# Fitting a nanobody to barrier-to-autointegration factor

The nanobody covers a largely helical surface of barrier-to-autointegration factor, where exposed nonpolar side chains sit among polar ones and loops form the borders. All structures and binding outcomes described here are computed rather than measured.

Target sequence: MTTSQKHRDFVAEPMGEKPVGSLVGIGEVLGKKLEERGFDNAYVVLGQFLVLKKDEDLFREWLKDTCGANAKQSRDCFGCLREWCDAFL

Starting nanobody: EVQLVESGGGVVQPGGSLRLSCAASGFTFSDQFESWVRQAPGKGPEWVSSIDTKSGSTYYADSVKGRFTISRDNSKNTLYLQMNSLRPEDTALYYCARLDVGRNPGFSSSQGTLVTVSS

In silico complex, binder last:
């Protein structure tokens, strides 16, 4: 399990309207690509995760297709969303 | 908690149109994000369209852009999907989902309504 500070910060509280850059694995480059497609907030990405029924392969493929996430980035993003959902949903 | 019931599915010829509705029952708080999702036989879920309920911004999968329109009637607490120029590839079980990440986070989805596009 990843225990980075960013991961701990993300899963510690309800996400509200935090920007996409708060997601683990999403830095400036990927965040800008997501924002260019209109995905400004972390909750929009969470919405995709949930409508894909938390399926790891489907979500990570969507993230790769949408913003070019590599394997580590998409795994980390999936992991923080899964843990956030376990804590709050 | 929140129950979502959709309607409007059916059988239609290619090129035809259908309008799907998704009504919420029970108490609804401030939603941030509402979506339509479809699942074709033997395939996984495919995101179709979403609407941000605060800003009114709409989002579409490339496969439906220009043909489908998502909208919401706040007075009826109902989400719509207008589907035009339907193709056999649009055949699927369509369902709606609502996400609230504010005060009390929650996610609900409906059971689905079948859309069959066939001559």
């Amino acid at each position: 399990m990843t225990t980075s500070q960013k991961h701990r910060d993300f899963v510690a509280e309800p996400m509200g309207e935090k920007p996409v850059g708060s997601l683990v694995g999403i830095g400036e480059v990927l965040g800008k690509k997501l924002e260019e497609r209109g995905f400004d907030n972390a909750y929009v990405v969470l919405g995709q995760f949930l409508v894909l029924k938390k399926d790891e392969d489907l979500f990570r493929e969507w993230l790769k297709d949408t913003c070019g996430a590599n394997a580590k980035q998409s795994r980390d993003c999936f992991g923080c969303l899964r843990e956030w959902c376990d804590a709050f949903l | 908690e929140v129950q979502l019931v959709e309607s409007g599915g059916g059988v239609v010829q290619p090129g035809g149109s259908l309008r799907l509705s998704c009504a919420a029952s029970g108490f609804t708080f401030s939603d941030q994000f509402e979506s339509w999702v479809r699942q074709a036989p033997g395939k996984g879920p495919e995101w179709v369209s979403s609407i941000d309920t605060k800003s009114g911004s709409t989002y579409y999968a490339d496969s439906v852009k220009g043909r489908f329109t998502i909208s919401r009637d706040n007075s009826k607490n109902t989400l719509y999907l207008q589907m035009n120029s339907l193709r056999p590839e649009d055949t699927a079980l369509y369902y709606c989902a609502r996400l609230d990440v504010g005060r009390n986070p929650g996610f609900s989805s409906s059971q689905g309504t079948l859309v069959t596009v066939s001559s």

Numbering runs sequentially along each chain, without an antibody scheme. Each candidate carries mutations in the binder and is compared with the template, the best design so far.

## The CDR3 loop and its surroundings

What happens on changing leucine 99 to tryptophan?

Prediction: The candidate ranks far worse. Leu99 rests against the target's Leu46 and Leu50, whereas the tryptophan version cannot be placed reliably. The double ring may be too large for this spot.

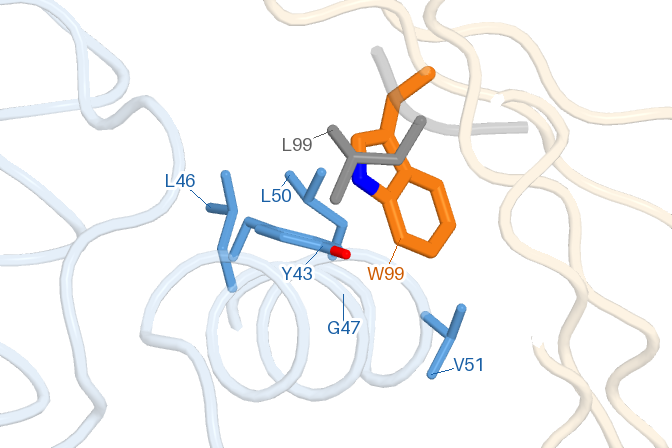
Leucine 99 (gray) to tryptophan (orange), with target residues including Leu46 and Leu50 in blue. Here and below, any dashes link polar atoms that lie close in one sampled model; the text goes by what most predictions agree on, which may be fewer bonds.

How does phenylalanine 107 to tyrosine fare?

Prediction: The ranking is essentially unchanged, so the template keeps Phe107. Both rings lie against target Leu50. Tyrosine adds a hydrogen bond to that residue's backbone, but binder Gln32 loses contact with target Tyr43, possibly offsetting the gain.

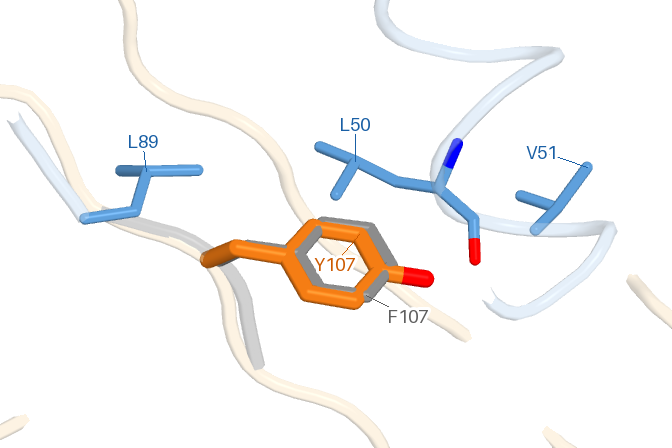
Phenylalanine 107 to tyrosine, beside target Leu50, Val51 and Leu89.

What is the effect of glycine 106 to serine?

Prediction: The modelled interface improves, and this candidate becomes the template. Either residue only grazes target Leu89, so contacts do not explain the gain. Serine may make the loop less flexible.

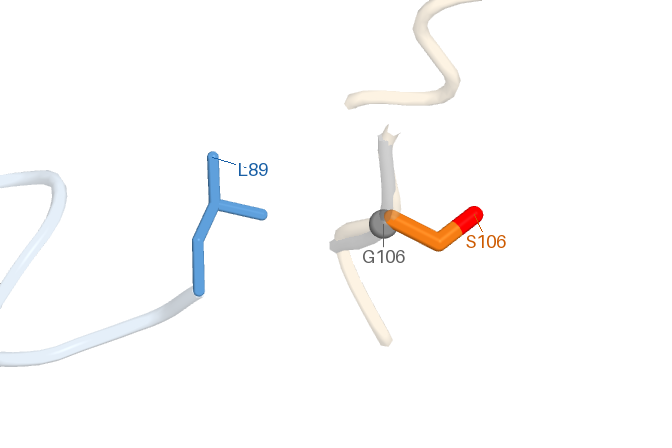
Glycine 106 to serine, near target Leu89.

What follows from pairing serine 57 to threonine with valine 101 to leucine?

Prediction: The pair ranks better, and both mutations carry forward. Position 57 makes no lasting target contact before or after. Position 101 stays against target Tyr43, which binder Phe33 stops touching. The longer leucine may fill this nonpolar area more fully, but neither mutation can be credited alone.

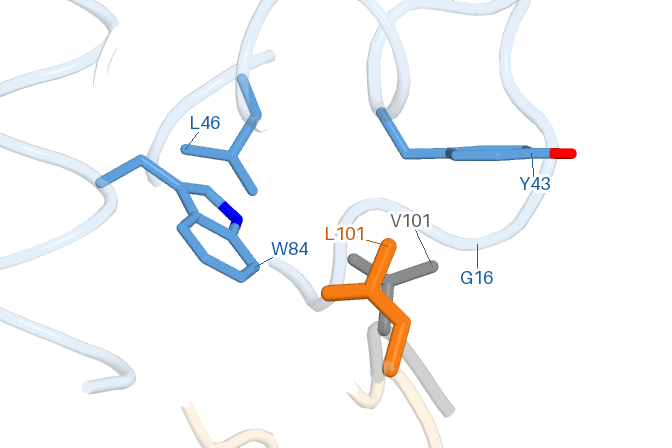
Valine 101 to leucine, with target Gly16, Tyr43, Leu46 and Trp84.

On this template, how does leucine 99 to tryptophan rank?

Prediction: The modelled interface deteriorates sharply. Trp99 keeps target Leu50 and trades Leu46 for Tyr43 and Gly47. Binder Asp52 and Leu101 both lose their nonpolar contact with target Tyr43, and binder Lys54 loses its salt bridge to target Glu17. The ring appears to fit only at its neighbours' expense.

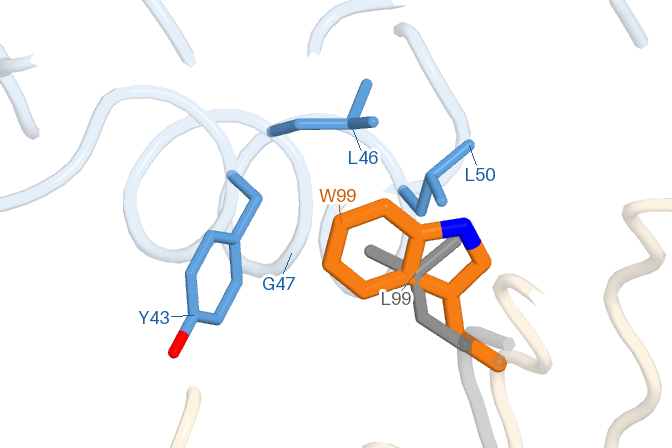
Leucine 99 to tryptophan, among target Tyr43, Leu46, Gly47 and Leu50.

## The binder's sheet and the rim of the site

What does serine 50 to glutamate do?

Prediction: It ranks far worse. Ser50 only brushes target Gln48, while Glu50 hydrogen bonds to it. Binder Pro105 gains target Leu89, but binder Phe33 loses target Val44. Partly burying a charge may cost more than the bond returns.

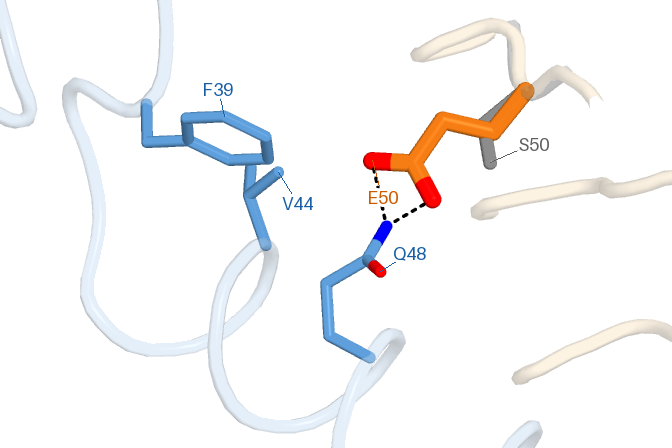
Serine 50 to glutamate, with target Phe39, Val44 and Gln48.

How do tyrosine 59 to asparagine and leucine 99 to glutamine fare together?

Prediction: This combination ranks worse. Tyr59 hydrogen bonds to the backbone of target Gly38 and touches Gly38, Phe39 and Val44; Asn59 retains only Phe39. Gln99 keeps target Leu46 and bonds to the backbone of Tyr43 and Gly47, but gives up Leu50. Lost nonpolar contact at either position could be responsible.

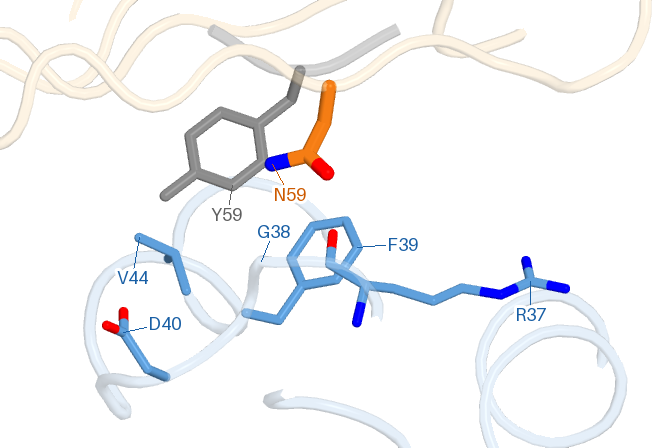
Tyrosine 59 to asparagine, near target Gly38, Phe39 and Val44.

What comes of proline 105 to tryptophan?

Prediction: The ranking is far worse. Pro105 skims target Trp84, Phe88 and Leu89, and with tryptophan no dependable arrangement of the complex emerges. Added bulk, or the loss of proline's backbone constraint, may disturb the loop.

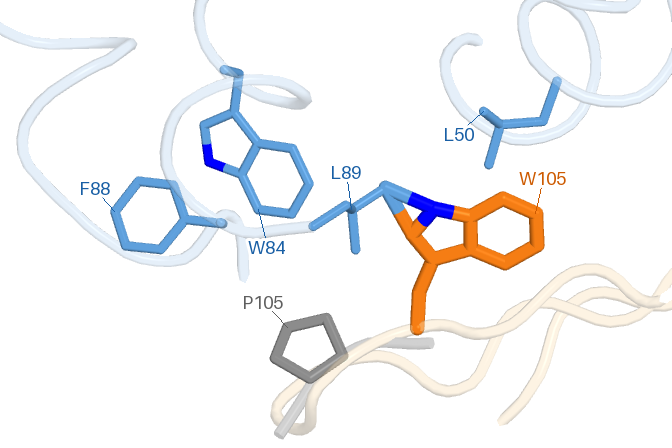
Proline 105 to tryptophan, with target Leu50, Trp84, Phe88 and Leu89.

What about proline 105 to leucine with serine 106 to aspartate?

Prediction: The modelled interface deteriorates. Leu105 sits more firmly on target Trp84 than proline does, but Asp106 loses serine's faint contact with target Leu89, and binder Tyr59 leaves target Val44. Altered loop shape and the new charge are both plausible causes.

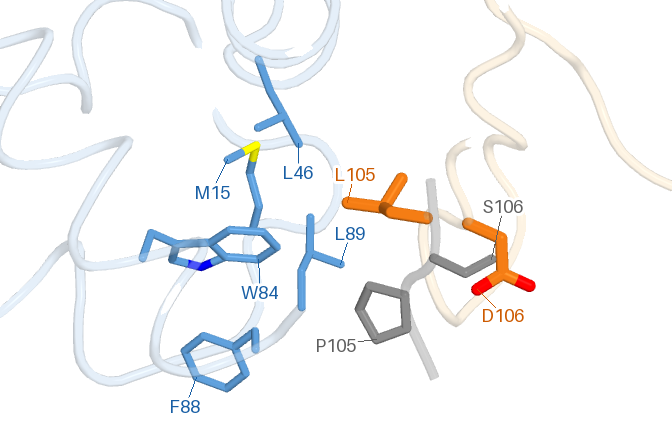
Proline 105 to leucine and serine 106 to aspartate, near target Trp84, Phe88 and Leu89.

## Opposite the target's central helix

How does serine 35 to valine compare with the template?

Prediction: It ranks far worse. Serine scarcely reaches target Val51, while valine presses against it. That contact alone does not explain the drop; a branched side chain may crowd a tight space.

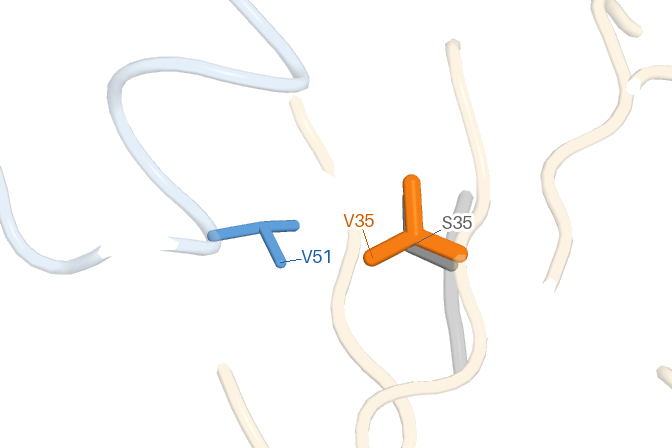
Serine 35 to valine, facing target Val51.

What results from aspartate 52 to isoleucine?

Prediction: The candidate ranks about level, and Asp52 stays. Isoleucine still lies against target Tyr43 but cannot hydrogen bond to it as aspartate does, and the salt bridge from binder Lys54 to target Glu17 disappears. Nonpolar contact may make up the difference.

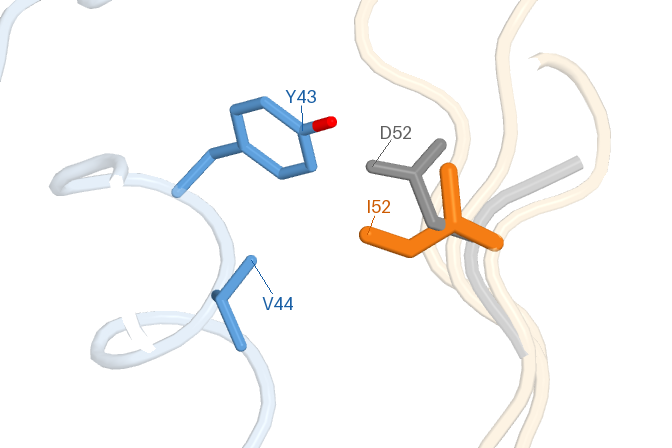
Aspartate 52 to isoleucine, beside target Tyr43 and Val44.

Where does serine 35 to tryptophan rank?

Prediction: The modelled interface deteriorates greatly. Unlike the small serine, Trp35 leans on target Gly47 and Val51 and hydrogen bonds to Gln48. However, binder Phe33 loses target Gly47 and binder Tyr59 loses target Val44. Together with the valine result, this suggests there is little room here.

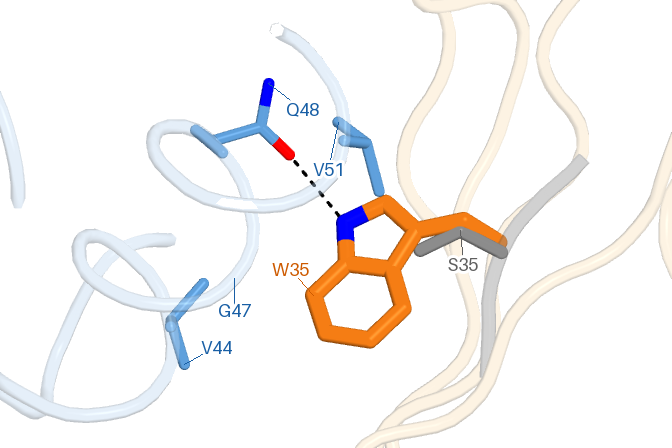
Serine 35 to tryptophan, with target Val44, Gly47, Gln48 and Val51.

## The target's Gly38 loop and the binder's loops

What happens with tyrosine 59 to threonine?

Prediction: The candidate ranks better and becomes the template. Thr59 still touches target Gly38 and Phe39, though it lacks tyrosine's hydrogen bond and its reach to Val44. Elsewhere, binder Gln32, Phe33 and Trp47 gain contact with target Tyr43, Val51 and Phe39, respectively. A shorter side chain may let the surrounding face settle closer.

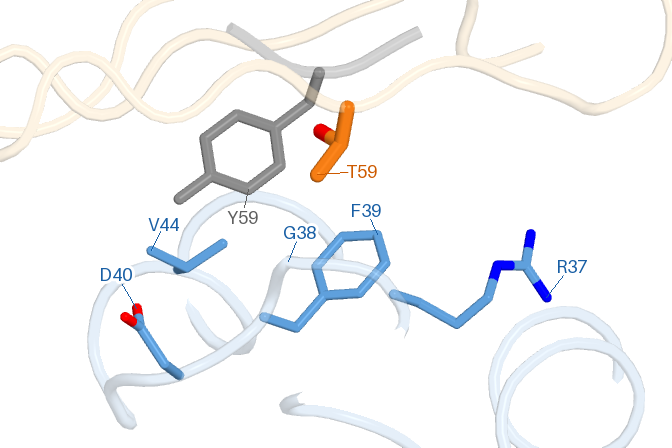
Tyrosine 59 to threonine, near target Gly38, Phe39 and Val44.

How does phenylalanine 33 to arginine combine with serine 35 to tryptophan?

Prediction: The pair ranks far worse. Arg33 keeps target Val44, forms a salt bridge with Asp40 and bonds to the Gly38 backbone, but abandons Gly47 and Val51. Trp35 takes over those two and bonds to target Gln48, which binder Ser50, bonded to it in this template, releases. Binder Trp47 swaps target Val51 for Trp62, and binder Gln32 loses target Tyr43. Since Trp35 alone is costly on an earlier template, arginine's share is unclear.

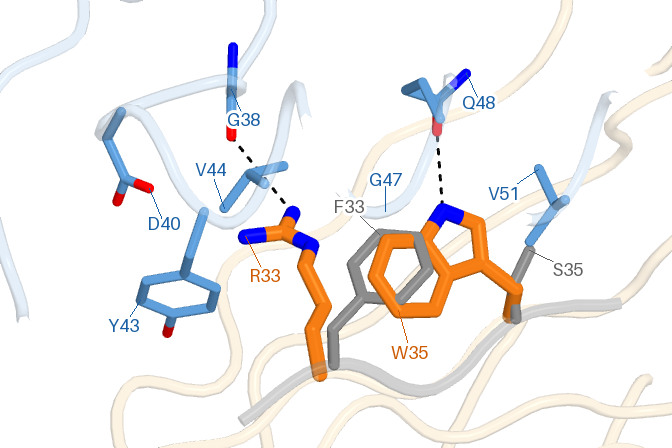
Phenylalanine 33 to arginine and serine 35 to tryptophan, with target residues including Asp40, Gln48 and Val51.

What is the outcome of asparagine 104 to glycine?

Prediction: The modelled interface deteriorates. Neither residue holds a consistent target contact, so the effect is probably indirect, perhaps through a looser loop. Binder Leu101 loses target Leu46 and Trp84, although binder Pro105 gains target Trp84 and Phe88, and binder Ser55 hydrogen bonds to target Asp40.

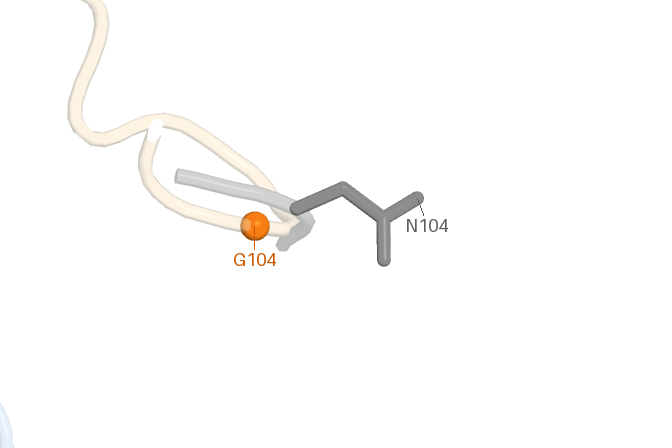
Asparagine 104 to glycine, with no target residue near enough to show.

How does threonine 59 to phenylalanine fare?

Prediction: It ranks worse. Phe59 keeps target Gly38 and Phe39 and adds Val44. Yet binder Phe33 loses target Val51, and binder Trp47 loses both target Phe39 and its hydrogen bond to Gln48. Like tyrosine, this ring may hold neighbouring residues away from the target.

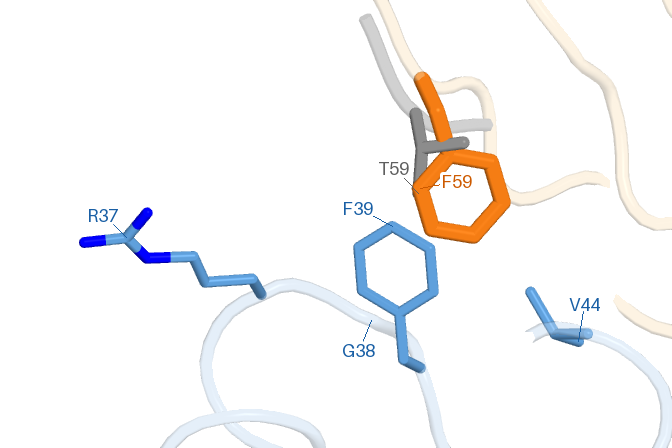
Threonine 59 to phenylalanine, beside target Arg37, Gly38, Phe39 and Val44.

What does serine 50 to tyrosine do?

Prediction: The ranking is worse. Tyr50 exchanges serine's hydrogen bond to target Gln48 for one to the Gly38 backbone, and lies against Phe39 and Val44. Binder Thr59 leaves target Gly38 and bonds to the Arg37 backbone, binder Trp47 loses its bond to target Gln48, and binder Leu101 loses target Trp84. The larger residue seems to displace existing interactions.

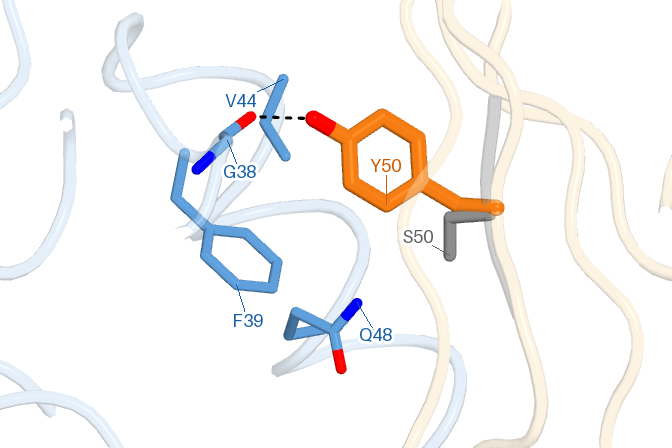
Serine 50 to tyrosine, with target Gly38, Phe39, Val44 and Gln48.

## The whole interface

The best design combines serine 57 to threonine, tyrosine 59 to threonine, valine 101 to leucine and glycine 106 to serine. It ranks far better than the start, and its interface is predicted with confidence.

Final nanobody: EVQLVESGGGVVQPGGSLRLSCAASGFTFSDQFESWVRQAPGKGPEWVSSIDTKSGTTTYADSVKGRFTISRDNSKNTLYLQMNSLRPEDTALYYCARLDLGRNPSFSSSQGTLVTVSS

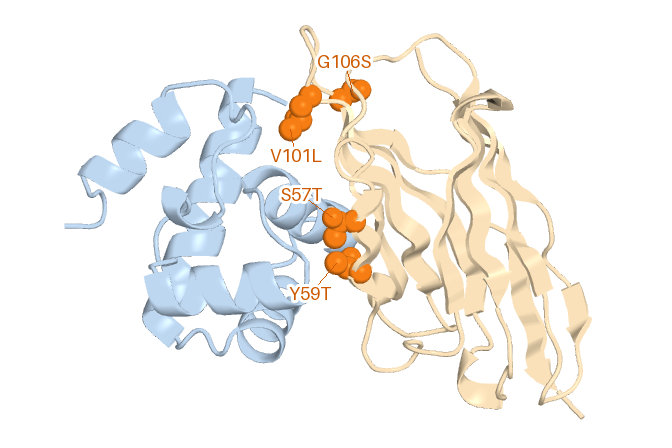
The final complex, with the target pale blue, the binder pale orange and the side chains that differ from the start as orange spheres.

The predictions favor a nonpolar face over the target's helix from Tyr43 to Leu52, supplied by binder Phe33, Val37, Pro45, Trp47, Leu99, Leu101 and Phe107. Hydrogen bonds link binder Trp47 and Ser50 to target Gln48, and binder Asp52 to target Tyr43, although isoleucine at 52 ranks similarly, as does tyrosine at 107.

Around this face, they favor small polar binder residues, with serine at 35 and 50 and threonine at 59, and a loop that keeps Asn104, Pro105 and Ser106. They disfavor tryptophan at 99 or 105, larger side chains at 35 or 50, aromatic rings at 59, and glycine at 104 or 106. On this surface, a side chain that gains contacts while costing its neighbours theirs usually ranks worse.